# Mutating a minibinder against dCTP deaminase

## The starting design and how it sat

The starting design was a 72-residue minibinder modelled against dCTP deaminase from Balneolaceae, whose sequence here may represent one domain of the protein. All structures and binding outcomes below were computed, and none was measured.

Target sequence: MSLLPSKEILKHLSDIIHADTQQHEFNIDLTVSEVHLITGSGSLDFGGSEFHAAESVPVKPEKENPDDDYGWWKLKKGTHRLLFNESLEEIPNGIALISPHSHAQQAGLITNSRIITASEDTDQLFMNIVVPEAGCRIKENARIASLIILEG

Starting binder: DRERRIAAIKILANLAEQGDPDARRSLVEMAAEDSKTLLDFAFYAAKKGSLVLLDVLEEAVRKVADQRRRNQ

Backbone model:
């Protein structure tokens, strides 16, 4: 069996916020935990010994009203890294796919999918986004991507 | 057999990266109809790191999900 139903995907996840809301038949929604603005350049090479991740700083969410449970990241133009609440455990004979929801693109973000294999450490799920000149706001725990697992 | 399956994936994937729409369609159909092909293609796409192949993989995954949904 290659495409996992959501009940099987859950066995590979920890720190899920609300399973009933996040589950679909063959994917699990991911929820945004942190947003970081990319502030410095990174470097890449053939062998990996000169790899340096781009520097980043966290963006603080802002509540519109004091009684709100959650705030908004009010993002300006720039490349950002989204970190998700959920953590993925090893998939020895498989891959995981982080697939952005079309709503993220409709909200003006440039997004792309990520493939994750067993050879990668997956302590923190993330994806990069590019925020356009017009900006974009993302609410704490927003569901903007889903996780799919293919397993042998 | 596995060798033939991987060879077909490589040929179709290379053509799909070059923009061949028939190769793209064939790769999606093969992967959607055979779970071993889907998984082998997923590993190949991951190894290549190609955005084009990622798009093809996502299309194949959606097709598999739709087929399973209809069969319920």
């Amino acid at each position: 069996m290659s495409l996992l139903p959501s009940k099987e995907i859950l066995k590979h996840l920890s720190d899920i916020i609300h399973a009933d809301t996040q589950q679909h038949e063959f994917n699990i929604d991911l929820t945004v935990s942190e947003v970081h603005l990319i502030t410095g350049s990174g470097s890449l090479d053939f062998g990996g010994s000169e790899f340096h991740a781009a520097e980043s700083v966290p963006v603080k969410p802002e509540k519109e009203n004091p009684d709100d449970d959650y705030g908004w990241w009010k993002l300006k133009k720039g490349t950002h890294r989204l970190l998700f609440n959920e953590s993925l455990e090893e998939i020895p004979n498989g891959i995981a796919l982080i697939s952005p929801h079309s709503h993220a693109q409709q909200a003006g973000l440039i997004t792309n999918s990520r493939i994750i294999t067993a050879s990668e450490d997956t302590d923190q799920l993330f994806m990069n986004i590019v925020v356009p000149e017009a900006g974009c706001r993302i609410k704490e725990n927003a569901r903007i991507a889903s996780l799919i697992i293919l397993e042998g | 057999d596995r060798e033939r399956r991987i060879a077909a994936i490589k040929i179709l994937a290379n053509l799909a990266e070059q923009g061949d729409p028939d190769a793209r369609r064939s790769l999606v159909e093969m992967a959607a109809e055979d779970s071993k092909t889907l998984l082998d293609f997923a590993f190949y796409a991951a190894k290549k790191g190609s955005l084009v192949l990622l798009d093809v993989l996502e299309e194949a995954v959606r097709k598999v999900a739709d087929q399973r949904r209809r069969n319920q």

The binder laid its third and fourth helices across the target's strands and neighbouring loops. On helix 3, L38 and L39 rested against target L150, A42 against target I95, F43 against target G94 and I95, and A46 against target I115.

On helix 4, L54 and L57 also met target I115, while E58 lay against target L97 and hydrogen-bonded to target S113. Further along, binder V61 touched target I148 and L150, and binder V64 touched target L3. Binder R68 leaned on target L3 and F26 and hydrogen-bonded to the L3 backbone, and its neighbour R69 formed a salt bridge with target E25.

Each mutant was built from, and compared with, the best design up to that point, called the reference. The starting design was the first reference.

## A46S

With A46S, the binder was expected to bind less tightly than the reference. Alanine at this helix 3 position had rested its methyl group against target I115, whereas the serine could not be placed with confidence.

Serine adds only a hydroxyl, but burying that group is costly unless it finds a hydrogen-bond partner. An isoleucine side chain offers none, which may explain the loss. A46 was retained.

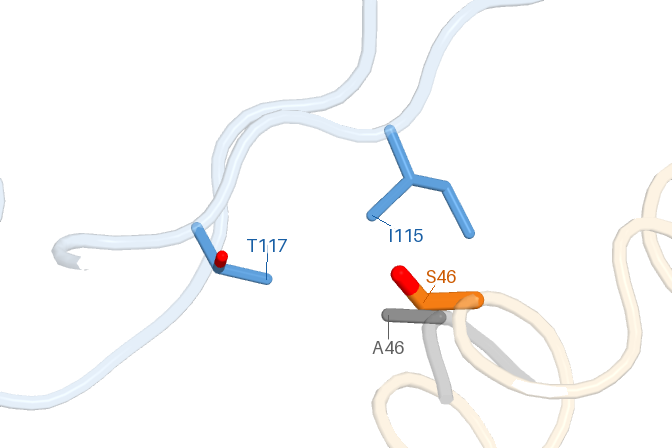
Close-up of A46S beside target I115 and T117, with the old side chain in gray, the new one in orange and the target's residues in blue. In every panel, a dashed line is a polar contact in that particular model; the description keeps to bonds found in a majority of the models.

## R68N

Versus the reference, R68N was predicted to bind far worse. Near the end of helix 4, arginine had lain against target L3 and F26 and hydrogen-bonded to the L3 backbone. No reliable pose emerged for the asparagine mutant.

Asparagine can form hydrogen bonds too, but it is much shorter and has little nonpolar surface. It probably lacked the reach to cover these loop residues, and the mutation was dropped.

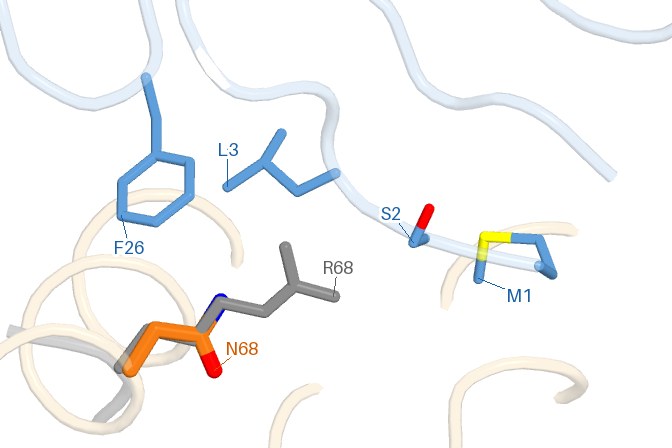
R68N with target M1, S2, L3 and F26.

## R68Y

Introduced into this binder, R68Y was a predicted improvement for binding. Tyrosine gave up arginine's contacts with target L3, including the backbone hydrogen bond, but stayed against target F26 and reached target M1. New contacts also appeared along helix 4: binder V61 with target L3, V64 with target M1, and A65 with target F26.

The hydrogen bond was evidently dispensable. Taken with the asparagine result, this suggested that position 68 needed length and packing surface, which an aromatic ring supplies well beside methionine and phenylalanine. The R68Y mutant became the reference.

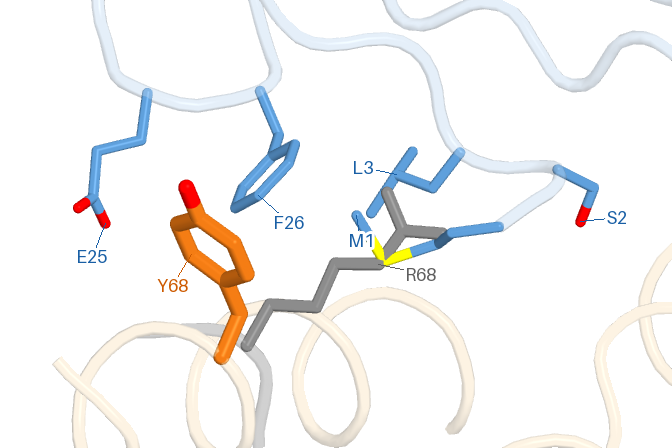
R68Y with target M1, S2, L3, E25 and F26.

## L39K

L39K yielded a binder modelled to grip the target far less firmly than the reference. In the reference, this helix 3 leucine touched target L150 and E151. With lysine, the binding arrangement became uncertain.

A nearby glutamate can make lysine look attractive, but an exposed salt bridge often contributes little. Losing leucine's branched, nonpolar surface against target L150 probably outweighed any attraction between the charges. L39 stayed.

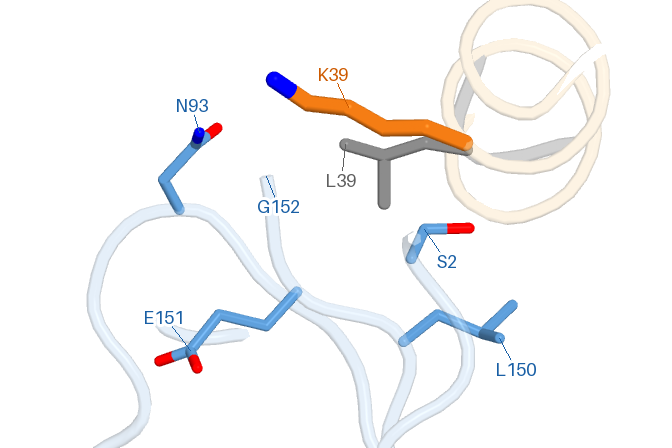
L39K, laid onto the earlier design's pose, near target L150, E151 and G152.

## L54F

L54F made what was likely, by prediction, a far poorer binder than the reference. Leucine on helix 4 had contacted target I115. Phenylalanine kept that contact and added target S113, while binder F43 gained a contact with target T117.

The contacts alone did not explain the loss, although the rigid ring may have fitted awkwardly against the target. Touching more residues does not necessarily mean fitting better. The mutation was discarded.

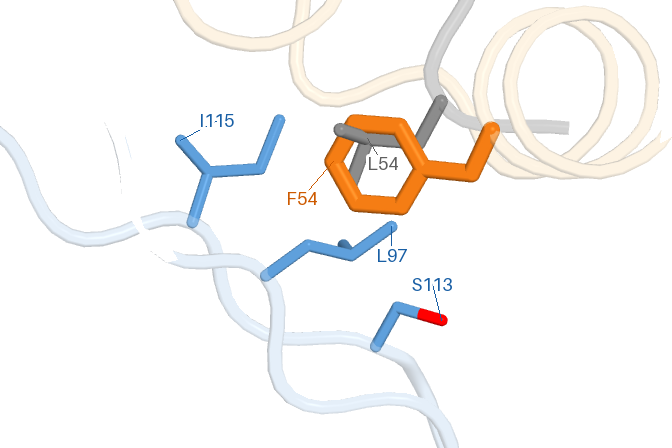
L54F with target L97, S113 and I115.

## E58A

With E58A, the binder was expected to bind much less tightly. In the reference, this helix 4 glutamate lay along target L97 and hydrogen-bonded to target S99 and S113. The alanine mutant had no dependable pose.

Glutamate suits such a mixed site because its methylene groups can rest on leucine while its carboxylate accepts hydrogen bonds from serines. Alanine presumably surrendered both roles, and E58 was kept.

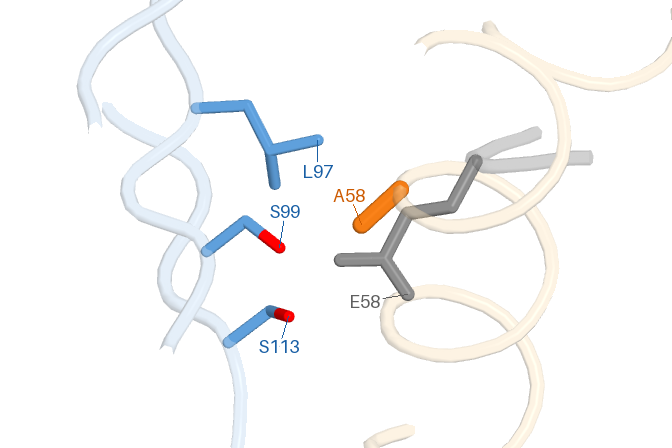
E58A with target L97, S99 and S113.

## A65W

Versus the reference, A65W was computed to bind far worse. Alanine on helix 4 had sat against target F26, and the tryptophan could not be positioned reliably.

An aromatic neighbour might seem to invite ring stacking. However, when even alanine reaches the target, the space may be limited, and tryptophan's fused rings probably exceeded it. The reference was unchanged.

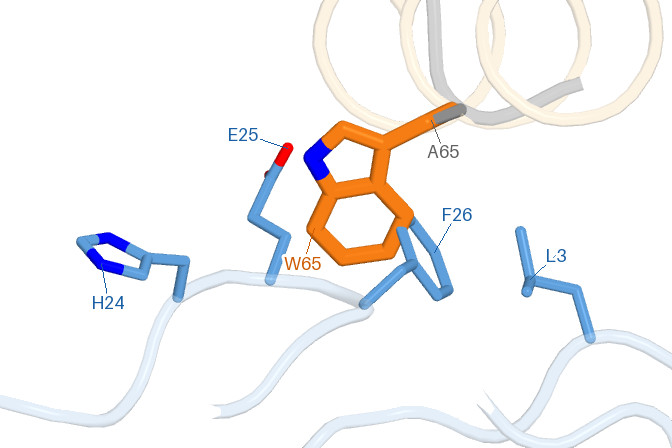
A65W, laid onto the earlier design's pose, near target L3, H24, E25 and F26.

## A65F

Introduced into the reference, A65F was a large predicted setback for binding. Alanine's contact with target F26 again gave way to an uncertain pose.

Phenylalanine is smaller than tryptophan and wholly nonpolar, yet it remains broad, flat and rigid. The two results suggested that an aromatic ring was a poor shape for the gap between helix 4 and this target loop. The mutation was not carried forward.

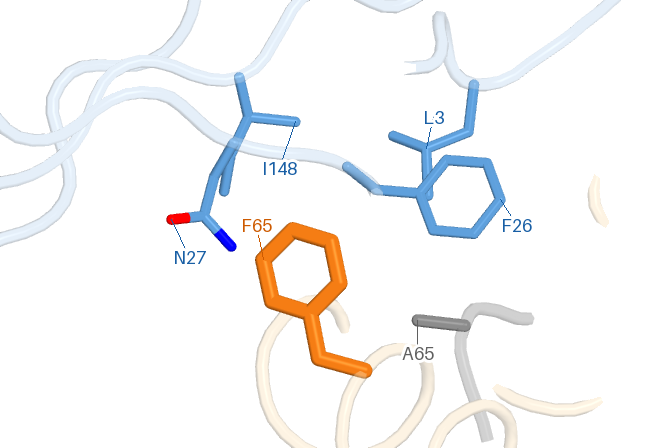
A65F with target L3, F26, N27 and I148.

## A46W

A46W yielded a binder predicted to hold the target much less firmly than the reference. Where alanine had met target I115, no trustworthy placement was found for tryptophan.

Helix 3 probably passed too close to the target's strand to admit such bulk. Since serine had also lost ground, position 46 appeared to favor a side chain that was both small and nonpolar. Alanine remained.

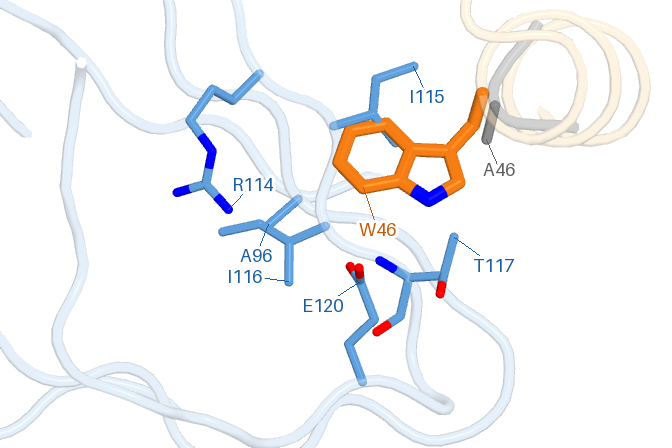
A46W, laid onto the earlier design's pose, near target A96, R114, I115, I116, T117 and E120.

## L54I

L54I gave what the predictions marked as likely a better binder than the reference. Isoleucine touched target I115 just as leucine had, so the contacts did not account for the gain.

The two residues are isomers, with isoleucine branching closer to the backbone. Set beside the phenylalanine result, this suggested that the site benefited from a different shape at the same volume. L54I was kept, making R68Y+L54I the reference.

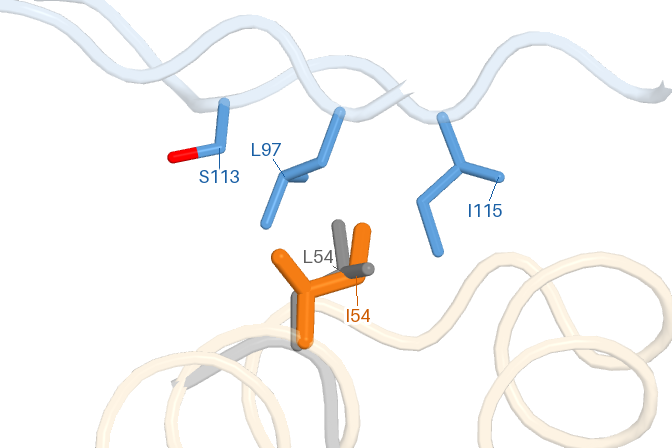
L54I with target L97, S113 and I115.

## E58R

With E58R, the binder was expected to bind far less tightly than the new reference. Glutamate had still rested on target L97 and hydrogen-bonded to target S99 and S113, whereas the arginine mutant's pose was unresolved.

Arginine is longer, carries the opposite charge and donates hydrogen bonds where glutamate accepts them. It probably could not reproduce the arrangement with the serines. E58 stayed in place.

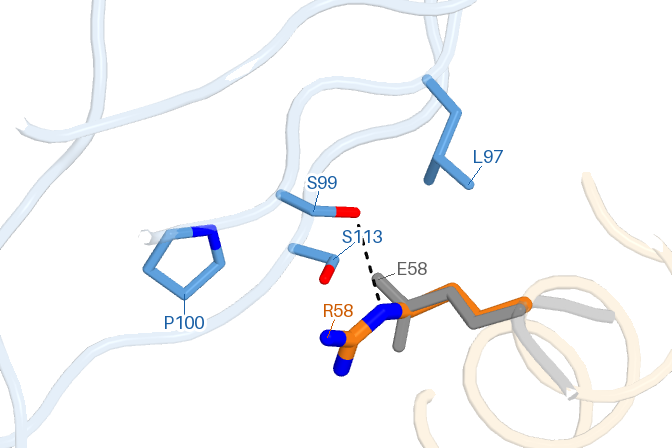
E58R with target L97, S99, P100 and S113.

## E58H

Versus the reference, E58H was modelled to bind far worse. Histidine preserved the contact with target L97, and it both touched and hydrogen-bonded to target S99. Glutamate's hydrogen bond to target S113, however, was gone.

This partial imitation suggested that bridging the serines mattered, although the simultaneous changes in charge and shape could also have contributed. The mutation was set aside.

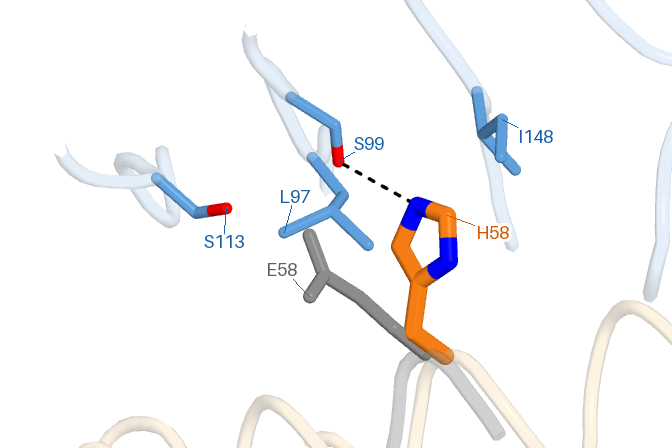
E58H with target L97, S99, S113 and I148.

## F43N

Introduced into this binder, F43N was a predicted setback for binding. Phenylalanine on helix 3 had covered target G94 and I95, but asparagine reached only I95. Elsewhere, binder L39 lost touch with target E151, and binder V61 with target L150.

Glycine leaves the backbone exposed, providing a surface on which a ring can lie. Removing that ring may have loosened the local fit and shifted the binder enough to affect other positions. F43 was retained.

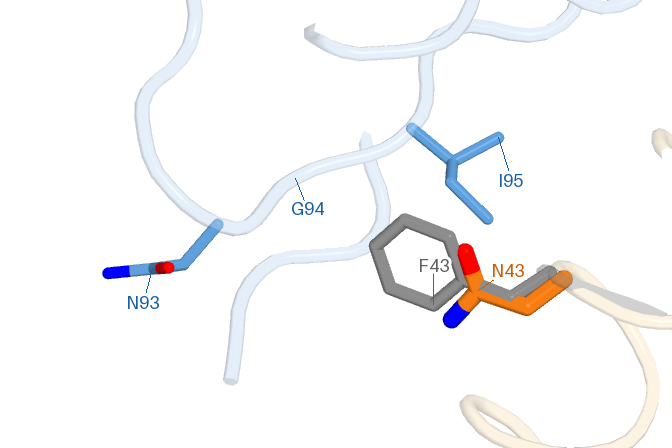
F43N with target N93, G94 and I95.

## L57M

L57M yielded a binder computed to grip the target far less firmly than the reference. By this stage, the helix 4 leucine only grazed target I115 and L150, yet the methionine mutant had no convincing pose.

Such light contacts did not explain so large a loss. Leucine may have helped brace the binder's own helices, a job that the more flexible, unbranched methionine could do less well. L57 stayed.

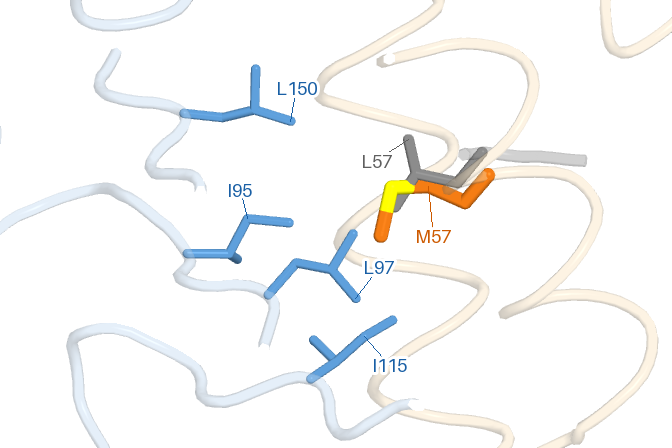
L57M with target I95, L97, I115 and L150.

## E58P

E58P made what was likely, in the model, a much poorer binder than the reference. Glutamate's contact with target L97 and its hydrogen bonds to target S99 and S113 gave way to an ill-defined pose.

Proline has no polar side-chain group for the serines, and it lacks the backbone NH that helps hold a helix together. It may therefore have both removed the interactions and distorted helix 4. The reference kept its glutamate.

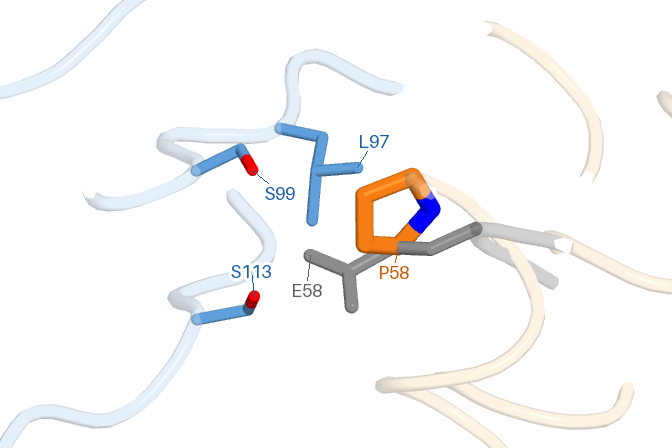
E58P with target L97, S99 and S113.

## A65I

With A65I, the binder was expected to bind more tightly than the reference. Isoleucine kept alanine's contact with target F26 and extended to target L3. Meanwhile, binder V61 lost its contact with target L150, and binder V64 lost its contact with target L3.

The gap apparently had room for more than a methyl group, provided the shape was suitable. A compact, branched side chain seemed to fit where the aromatic rings had not, and to compensate for the contacts lost elsewhere. A65I was carried forward.

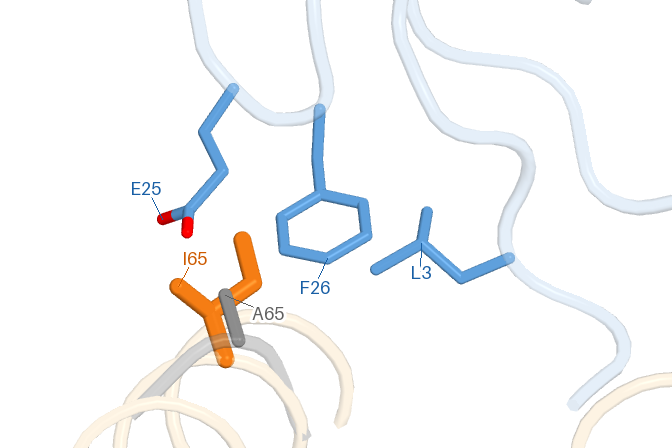
A65I with target L3, E25 and F26.

## The final design

The best design overall carried L54I+A65I+R68Y, all on helix 4. It was predicted to bind far better than the starting design, and its interface was modelled with confidence.

Final binder: DRERRIAAIKILANLAEQGDPDARRSLVEMAAEDSKTLLDFAFYAAKKGSLVLIDVLEEAVRKVIDQYRRNQ

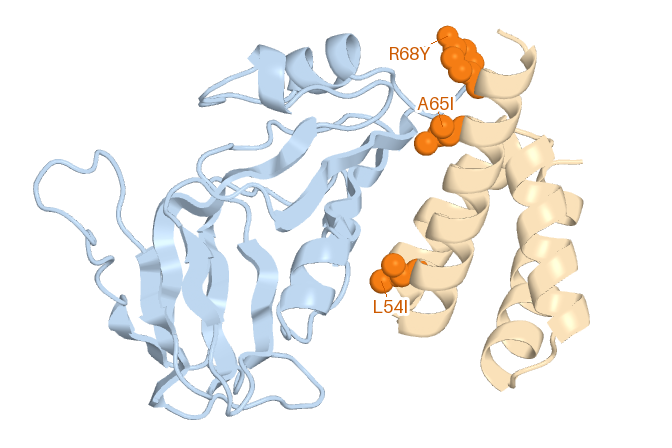
The whole final complex, with the target in pale blue, the binder in pale orange and the side chains changed by L54I+A65I+R68Y as orange spheres.

## What this target wants from a binder

Across the target's strands, the predictions favored closely fitted nonpolar side chains. On helix 3, that meant leucine at 39 against target L150, phenylalanine at 43 over target N93, G94 and I95, and a small alanine at 46 against target I115. On helix 4, isoleucine was preferred at 54, also against target I115, and leucine at 57 despite its slight contact. Within this nonpolar surface, glutamate at 58 outperformed every replacement tried, probably because it bridged target S99 and S113 while resting on L97.

At the target's loops, the predictions favored a medium, branched isoleucine at 65 against target L3 and F26, and a long, aromatic tyrosine at 68 against target M1, E25 and F26. Binder S35, L38, A42, L51, V61 and V64 also touched the target, and R69 kept its salt bridge with target E25, but these positions were never varied.

The predictions argued against polar or charged replacements at 39, 43 and 46, aromatic bulk at 46, 54 and 65, methionine at 57, the loss of glutamate at 58, and a short polar side chain at 68.